Recognition of a TusA family sulfurtransferase by a nanobody

A surface that mixes nonpolar and charged side chains poses a double problem: a binder must cover the first kind without stripping the second of water and leaving them unpaired. The site on this target, a TusA family sulfurtransferase from Thiomicrorhabdus, was such a surface, with a cysteine-proline loop beside helices bearing hydrophobic residues, lysines and acids.

Target sequence: MQTLDFSGLACPMPVIKLKKFLAESPDVIQPFLVVLTDKGGLKDIPAFCKQKELSCELKQTEPCLVFQIQRAVHGIE

Starting nanobody sequence: QVQLVETGGGSVQAGDSLTLSCAASERIDSDFALGWYRQVPGKEREPVAALFLISGSTNYADSVEGRFTISRDNAKNTMYLRMSSLKPEDTAVYYCAAWDLDDVDDDEGYWGQGTQVTVSS

Co-folded model of the target and the binder:
């Protein structure tokens, strides 16, 4: 499972970098992890994912935030 | 293309308040992230405040927490930085920034040309 490490980045940069990854990797349908240290991400990452119809599961809050993210798929494929 | 113009900078005394404005040339929709940055000559531009419009969440640098407030007036297409209890250490050129979260090519953001804030002892 691929991991994106956005540790040390302040809002809004974790979301900006996530957006860029999705744009540059249209063929990635597997779940991936996003790691960040900015606690604003507790609100910002799920809000972005909801807006972009991505699945978003919070896996960890300490010592850093970890989200599991996946592009919406039609059913289990 | 979004153009951003900062206004409201100037020279003030320590302890004073000042409000910066950032006007956008095009509508800033809920799909934007907004921010204020500052730069002291010889140093890297540093984040001051951010507003994530989808969630309404705000974030501040530790050095300004409790003293600065970022806000937006949707009707005027303008964002603000209200600065209170200003210190000489707040002296810098202040830049507003915006990122279009729907534009896949916008990872650098849109930036104003900056406005000088000078705080004297």
């Amino acid at each position: 499972m691929q991991t994106l490490d956005f540790s040390g980045l302040a809002c809004p940069m974790p979301v900006i970098k996530l957006k860029k990854f999705l744009a540059e990797s249209p063929d990635v349908i597997q779940p991936f992890l996003v790691v960040l240290t900015d606690k604003g991400g507790l609100k910002d990452i799920p809000a972005f994912c909801k807006q972009k119809e991505l699945s978003c599961e919070l896996k960890q809050t300490e010592p850093c935030l970890v989200f599991q993210i996946q592009r919406a798929v039609h059913g289990i494929e | 293309q979004v153009q951003l113009v900062e206004t409201g900078g100037g020279s003030v005394q320590a302890g004073d308040s000042l409000t910066l404005s950032c006007a956008a040339s095009e509508r800033i929709d809920s799909d934007f992230a907004l921010g204020w940055y500052r730069q002291v000559p010889g140093k890297e531009r540093e984040p001051v405040a951010a507003l994530f419009l989808i969630s309404g969440s705000t974030n501040y640098a530790d050095s300004v927490e409790g003293r600065f407030t970022i806000s937006r007036d949707n009707a005027k297409n303008t964002m603000y930085l209200r600065m209170s209890s200003l210190k000489p250490e707040d002296t810098a050129v202040y830049y507003c920034a915006a990122w279009d979260l729907d534009d896949v090519d916008d990872d650098e953001g849109y930036w104003g040309q900056g406005t000088q804030v000078t705080v004297s002892s």

All structures and binding effects described here were inferred by computation, not observed. Numbering is sequential along each chain and follows no antibody scheme. Every swap was made in the binder, on the best design so far, called the parent.

1. Leu101 to Ile altered a CDR3 residue that lay against the target's Val15 and Phe48. The target was predicted to be bound about as well as by the parent, which was retained. Isoleucine kept both contacts, suggesting that the position of the branch mattered little.

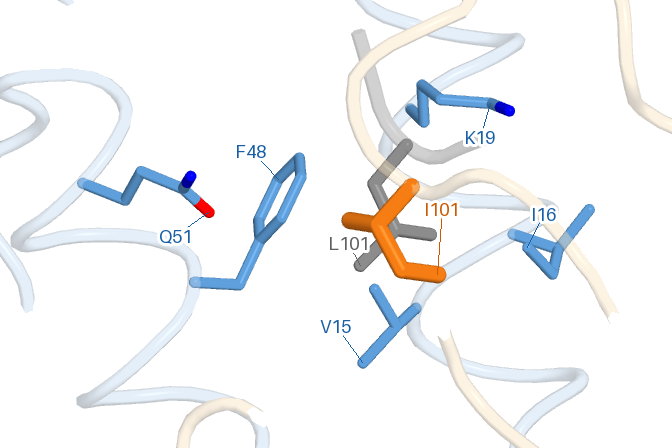
Leu101 to Ile near target Val15 and Phe48, with the old side chain gray, the new one orange and target residues blue. Only one of the repeated predictions is pictured each time, with dashes for its possible hydrogen bonds; some don't hold up in repeat predictions, and the text doesn't count them.

2. Phe52 to Val replaced a CDR2 ring that touched the target's Val15 and Asp44. Computed affinity stood above the parent's, and the swap was kept. Valine met target Pro12 and Asp44, while the binder's Ile54 shifted from target Gln51 to Phe48. The smaller residue may have let CDR2 settle more comfortably.

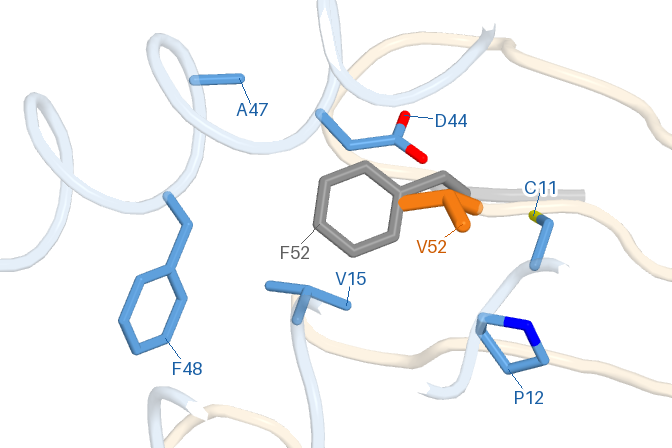
Phe52 to Val, with target Pro12, Val15 and Asp44.

3. Asp102 to Trp changed a CDR3 residue that formed a salt bridge with the target's Lys52. Affinity was estimated to be lower than the parent's. Tryptophan rested on target Gln51 and Lys52, and the binder's Leu101 lost target Val15. Packing by a bulky ring probably compensated poorly for a polar bond.

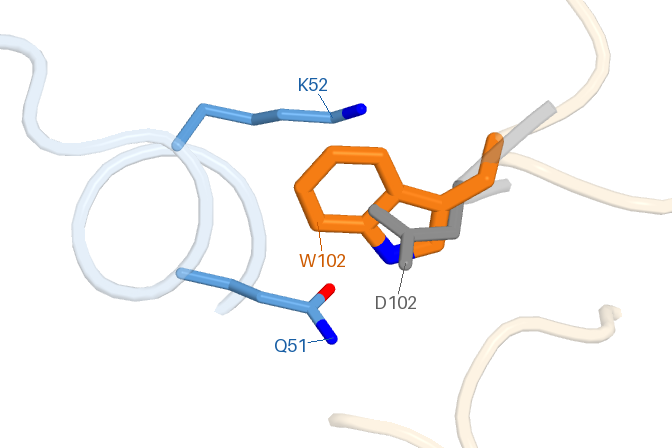
Asp102 to Trp, with target Gln51 and Lys52.

4. Ser55 to Thr came with Asp102 to Pro. Ser55, in CDR2, had touched the target's Lys43 and Asp44, hydrogen bonding to the latter, while Asp102 paired with target Lys52. Modelled affinity seemed far lower than the parent's. No reliable bound arrangement emerged, and the loss could not be assigned to either swap.

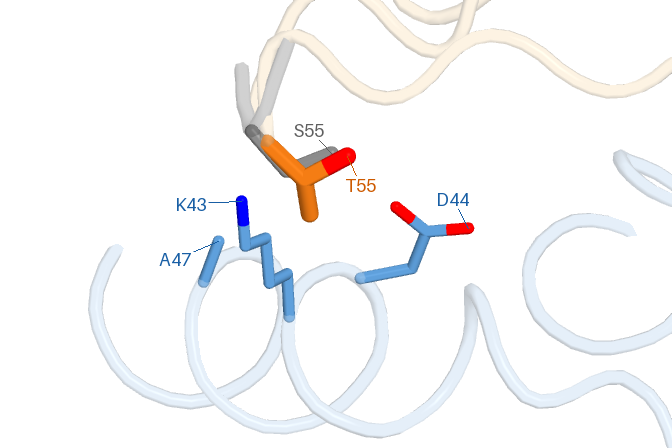
Ser55 to Thr, laid onto the parent's pose beside target Lys43, Asp44 and Ala47.

5. Ser55 to Asn alone changed that same partner of the target's Asp44. Predicted binding was far lower than the parent's. The variant could not be placed on the target with any certainty, but an amide may have been too large for the space the hydroxyl occupied.

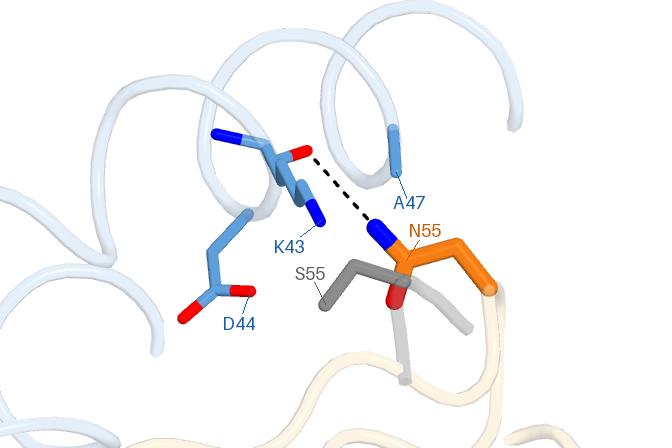
Ser55 to Asn, with target Lys43, Asp44 and Ala47.

6. Ser55 to Glu put an acid where serine had met the target's Lys43 and Asp44. The modelled complex appeared far less stable than the parent's. Its geometry was again unresolved, so extra length and repulsion from target Asp44 remained only possible causes.

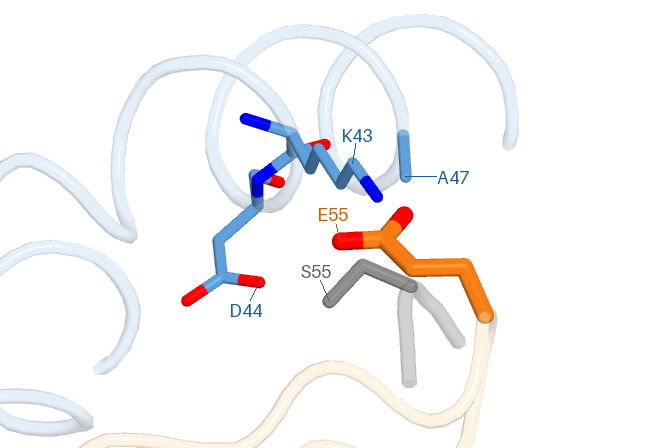
Ser55 to Glu, with target Lys43, Asp44 and Ala47.

7. Ala50 to Met lengthened a CDR2 side chain that rested on the target's Cys11. The target was expected to be bound less well than by the parent. Methionine reached target Pro12 as well as Cys11, so the contacts alone did not explain the decline. Perhaps the loop fitted best against a small residue.

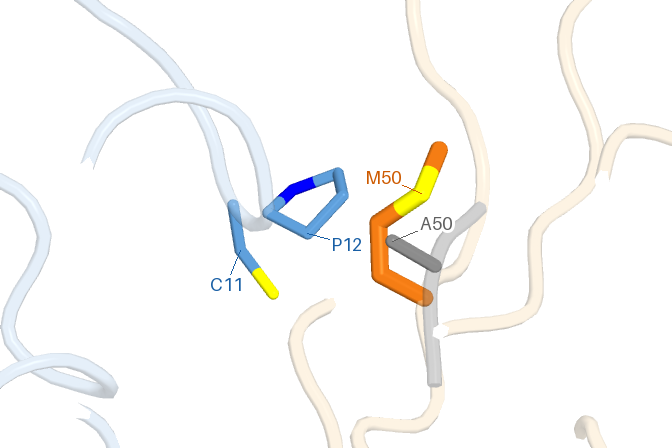
Ala50 to Met, with target Cys11 and Pro12.

8. Asp102 to Gln put a neutral amide in place of the acid paired with the target's Lys52. Computed affinity stood about level with that of the parent, which was retained. Glutamine hydrogen bonded to the same lysine. Taken with the tryptophan variant, this suggested that a polar partner sufficed, even without a charge.

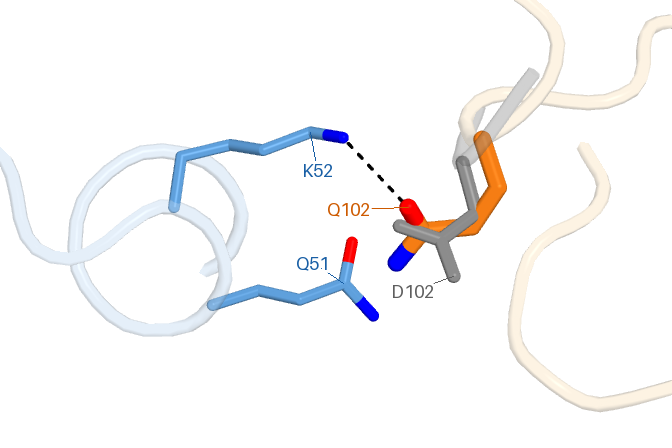
Asp102 to Gln, with target Gln51 and Lys52.

9. Ile54 to Tyr changed a CDR2 residue seated on the target's Ala47 and Phe48. Affinity was estimated to be far lower than the parent's. Tyrosine kept both contacts, reached target Val15 and hydrogen bonded to the backbone of target Asp44. These additions left the loss unexplained, although the ring may have been awkward to accommodate.

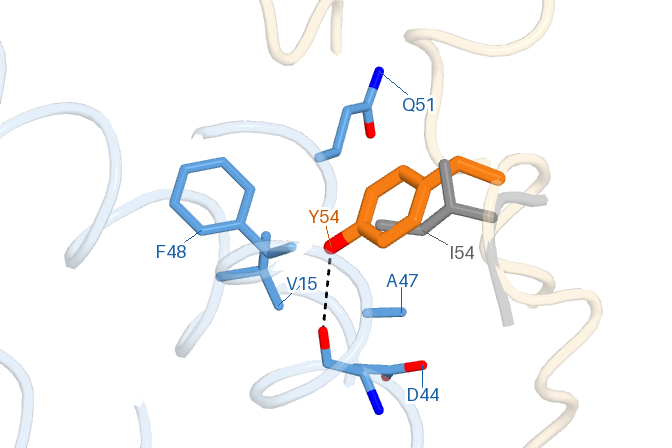
Ile54 to Tyr, with target Val15, Asp44, Ala47 and Phe48.

10. Thr58 to Arg, in CDR2, came with Val104 to Glu, in CDR3. Thr58 had no lasting contact with the target, while Val104 touched its Ala23. Modelled affinity seemed higher than the parent's, and both swaps were kept. Arg58 likewise found no steady partner and Glu104 still touched target Ala23, so the contacts neither explained the gain nor showed which swap supplied it.

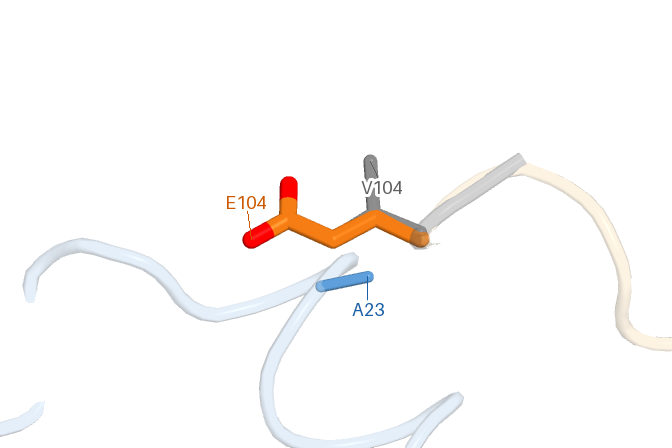
Val104 to Glu, with target Ala23.

11. Asp29 to Ser came with Leu101 to Phe. Asp29, in CDR1, had no regular partner, and Leu101 lay on the target's Val15. Predicted binding was far lower than the parent's. Ser29 stayed unengaged, while Phe101 touched target Val15, Ile16 and Phe48 and hydrogen bonded through its backbone to target Lys52. The binder's Ser55 also gained packing against target Asp44. Bulk at 101 might have strained the fit, but neither swap was tested alone.

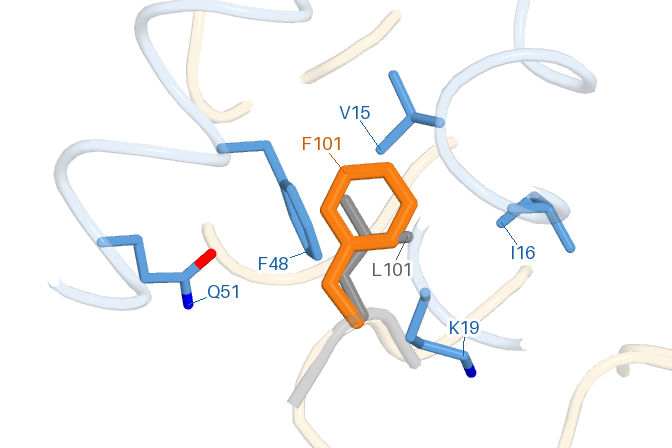
Leu101 to Phe, with target Val15, Ile16 and Phe48.

12. Val52 to Phe restored the original ring where valine touched the target's Pro12 and Asp44. The computed complex appeared far less stable than the parent's. The ring added target Val15, and the binder's Ile54 regained target Gln51. However, hydrogen bonds were lost from binder Asn59 to target Asp38 and from the backbone of binder Asp100 to target Lys19. The larger residue probably disturbed the seating of the wider interface.

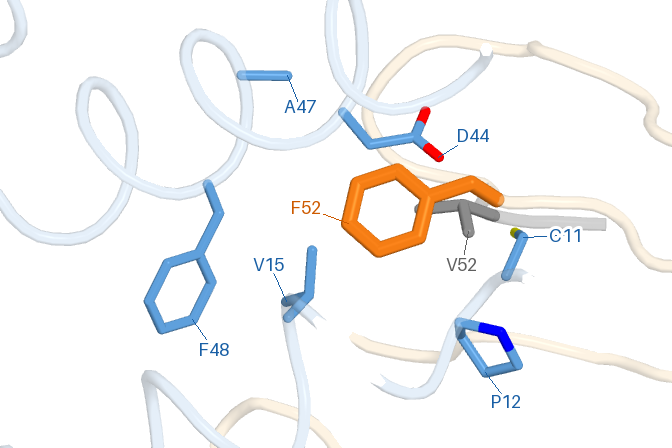
Val52 to Phe, with target Pro12, Val15 and Asp44.

13. Ser55 to Asp came with Asp106 to Gln. Ser55 had touched the target's Lys43 and hydrogen bonded to its Asp44, while the backbone of Asp106, in CDR3, bonded to target Lys19. The target was predicted to be bound far less well than by the parent. Gln106 preserved its backbone bond. Asp55 touched target Lys43 and Ala47 and bonded to the backbone of target Asp44, but lay close to that residue's negative charge. Repulsion was a plausible cause, though the swaps were not separated.

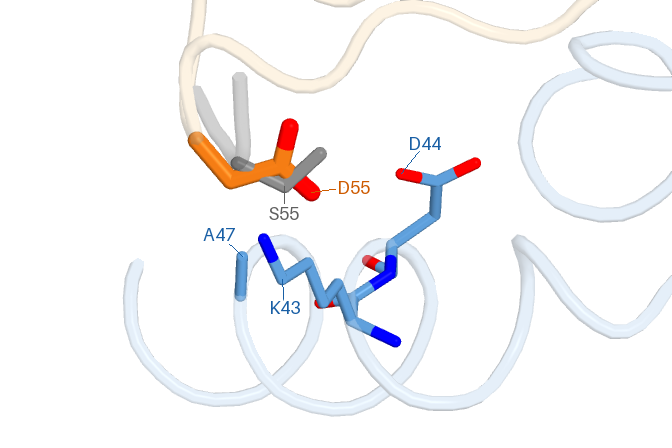
Ser55 to Asp, with target Lys43, Asp44 and Ala47.

14. Leu101 to Ala shortened the side chain lying on the target's Val15. Computed affinity stood above the parent's, and the swap was kept. Alanine only grazed target Lys19, but the binder's Phe32, in CDR1, now met target Val15, Ile16 and Lys19. The binder gave up Asp31's hydrogen bond to target Gln51, Asp102's salt bridge to target Lys52 and Glu104's contact with target Ala23. Alanine apparently made room for Phe32, which leucine, isoleucine and phenylalanine had not done.

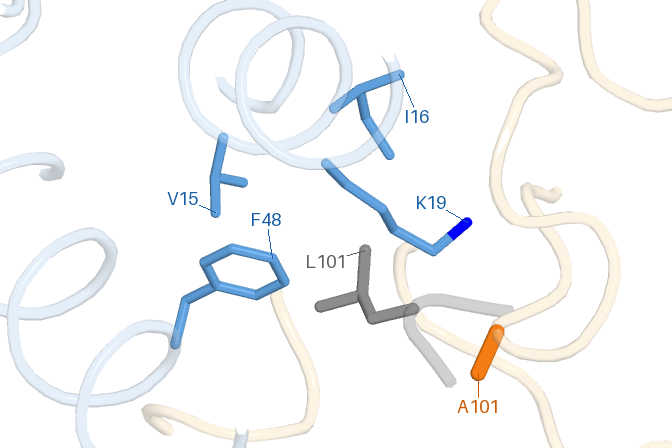
Leu101 to Ala, with target Val15, Ile16, Lys19 and Phe48.

15. Asn59 to Gln extended a CDR2 amide that touched the target's Cys11. Affinity was estimated to be higher than the parent's, and the swap was kept. Glutamine held that contact and reached target Gly40, while the backbone of binder Ala101 gained a hydrogen bond to target Lys19. The extra methylene probably helped span a small gap.

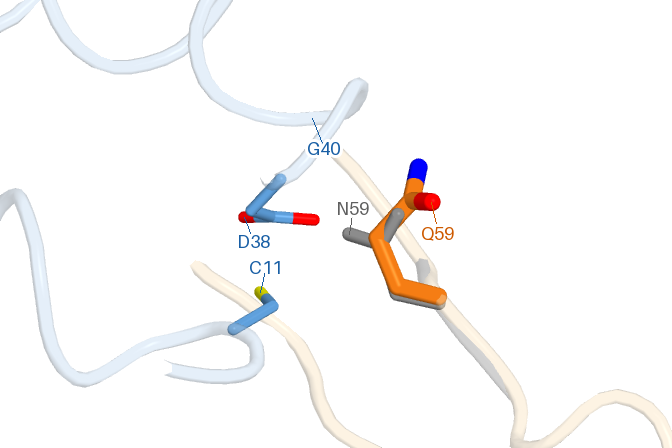
Asn59 to Gln, with target Cys11, Asp38 and Gly40.

16. Phe32 to Glu came with Ala50 to Leu. Phe32 had covered the target's Val15, Ile16, Lys19 and Phe48, and Ala50 touched its Cys11. Modelled affinity seemed far lower than the parent's. Glu32 kept target Ile16 and formed a salt bridge with target Lys19, while Leu50 stayed on target Cys11, whose backbone gained a hydrogen bond from binder Tyr37. The binder's Val52 lost target Val15, and its Ile54 moved from target Ala47 and Gln51 to Val15 and Ile16. Lost aromatic packing, crowding at 50, or both could have been responsible.

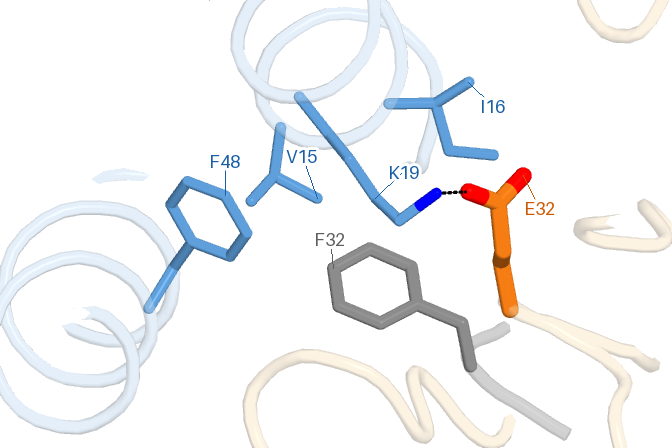
Phe32 to Glu, with target Val15, Ile16, Lys19 and Phe48.

The best design was variant 15, which carried Phe52 to Val, Thr58 to Arg, Asn59 to Gln, Leu101 to Ala and Val104 to Glu. It was predicted to bind far better than the starting nanobody, through a confidently modelled interface.

Final sequence: QVQLVETGGGSVQAGDSLTLSCAASERIDSDFALGWYRQVPGKEREPVAALVLISGSRQYADSVEGRFTISRDNAKNTMYLRMSSLKPEDTAVYYCAAWDADDEDDDEGYWGQGTQVTVSS

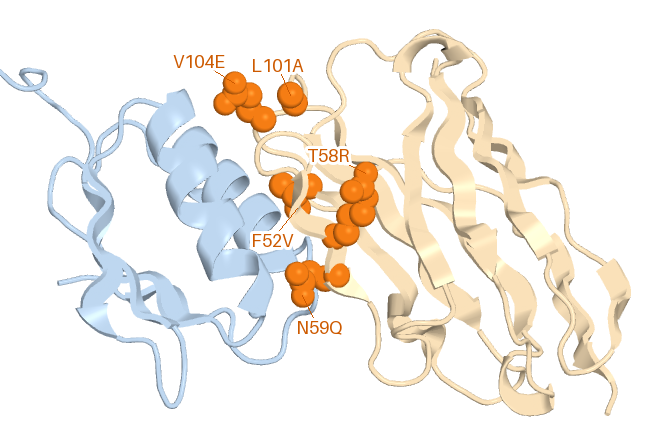
The final complex, with the target pale blue, the binder pale orange and the side chains that differ from the start as orange spheres.

The predictions favored a binder that covered the target's nonpolar patch with Phe32 (on Val15, Ile16 and Phe48) and Trp99 (on Pro12, Met13 and Ile16), supported by compact side chains at Ala50, Val52, Ile54 and Ala101. Among polar residues, they favored the small hydroxyl of Ser55 against target Asp44 and the longer amide of Gln59 beside target Cys11 and Gly40. CDR3 met the target's lysines: the backbone at 100, 101 and 103 bonded to Lys19, while binder Glu104 paired with Lys52 and binder Asp107 with Lys17 and Lys20. Trp99 and Asp107 were never varied, so their roles rested on modelled contacts alone.

The predictions disfavored aromatic rings at binder positions 52, 54 and 102, and probably at 101, along with long side chains at 50 and every variant that replaced Ser55. Larger residues often added contacts while lowering predicted affinity, whereas smaller ones at 52 and 101 appeared to let their neighbours fit better.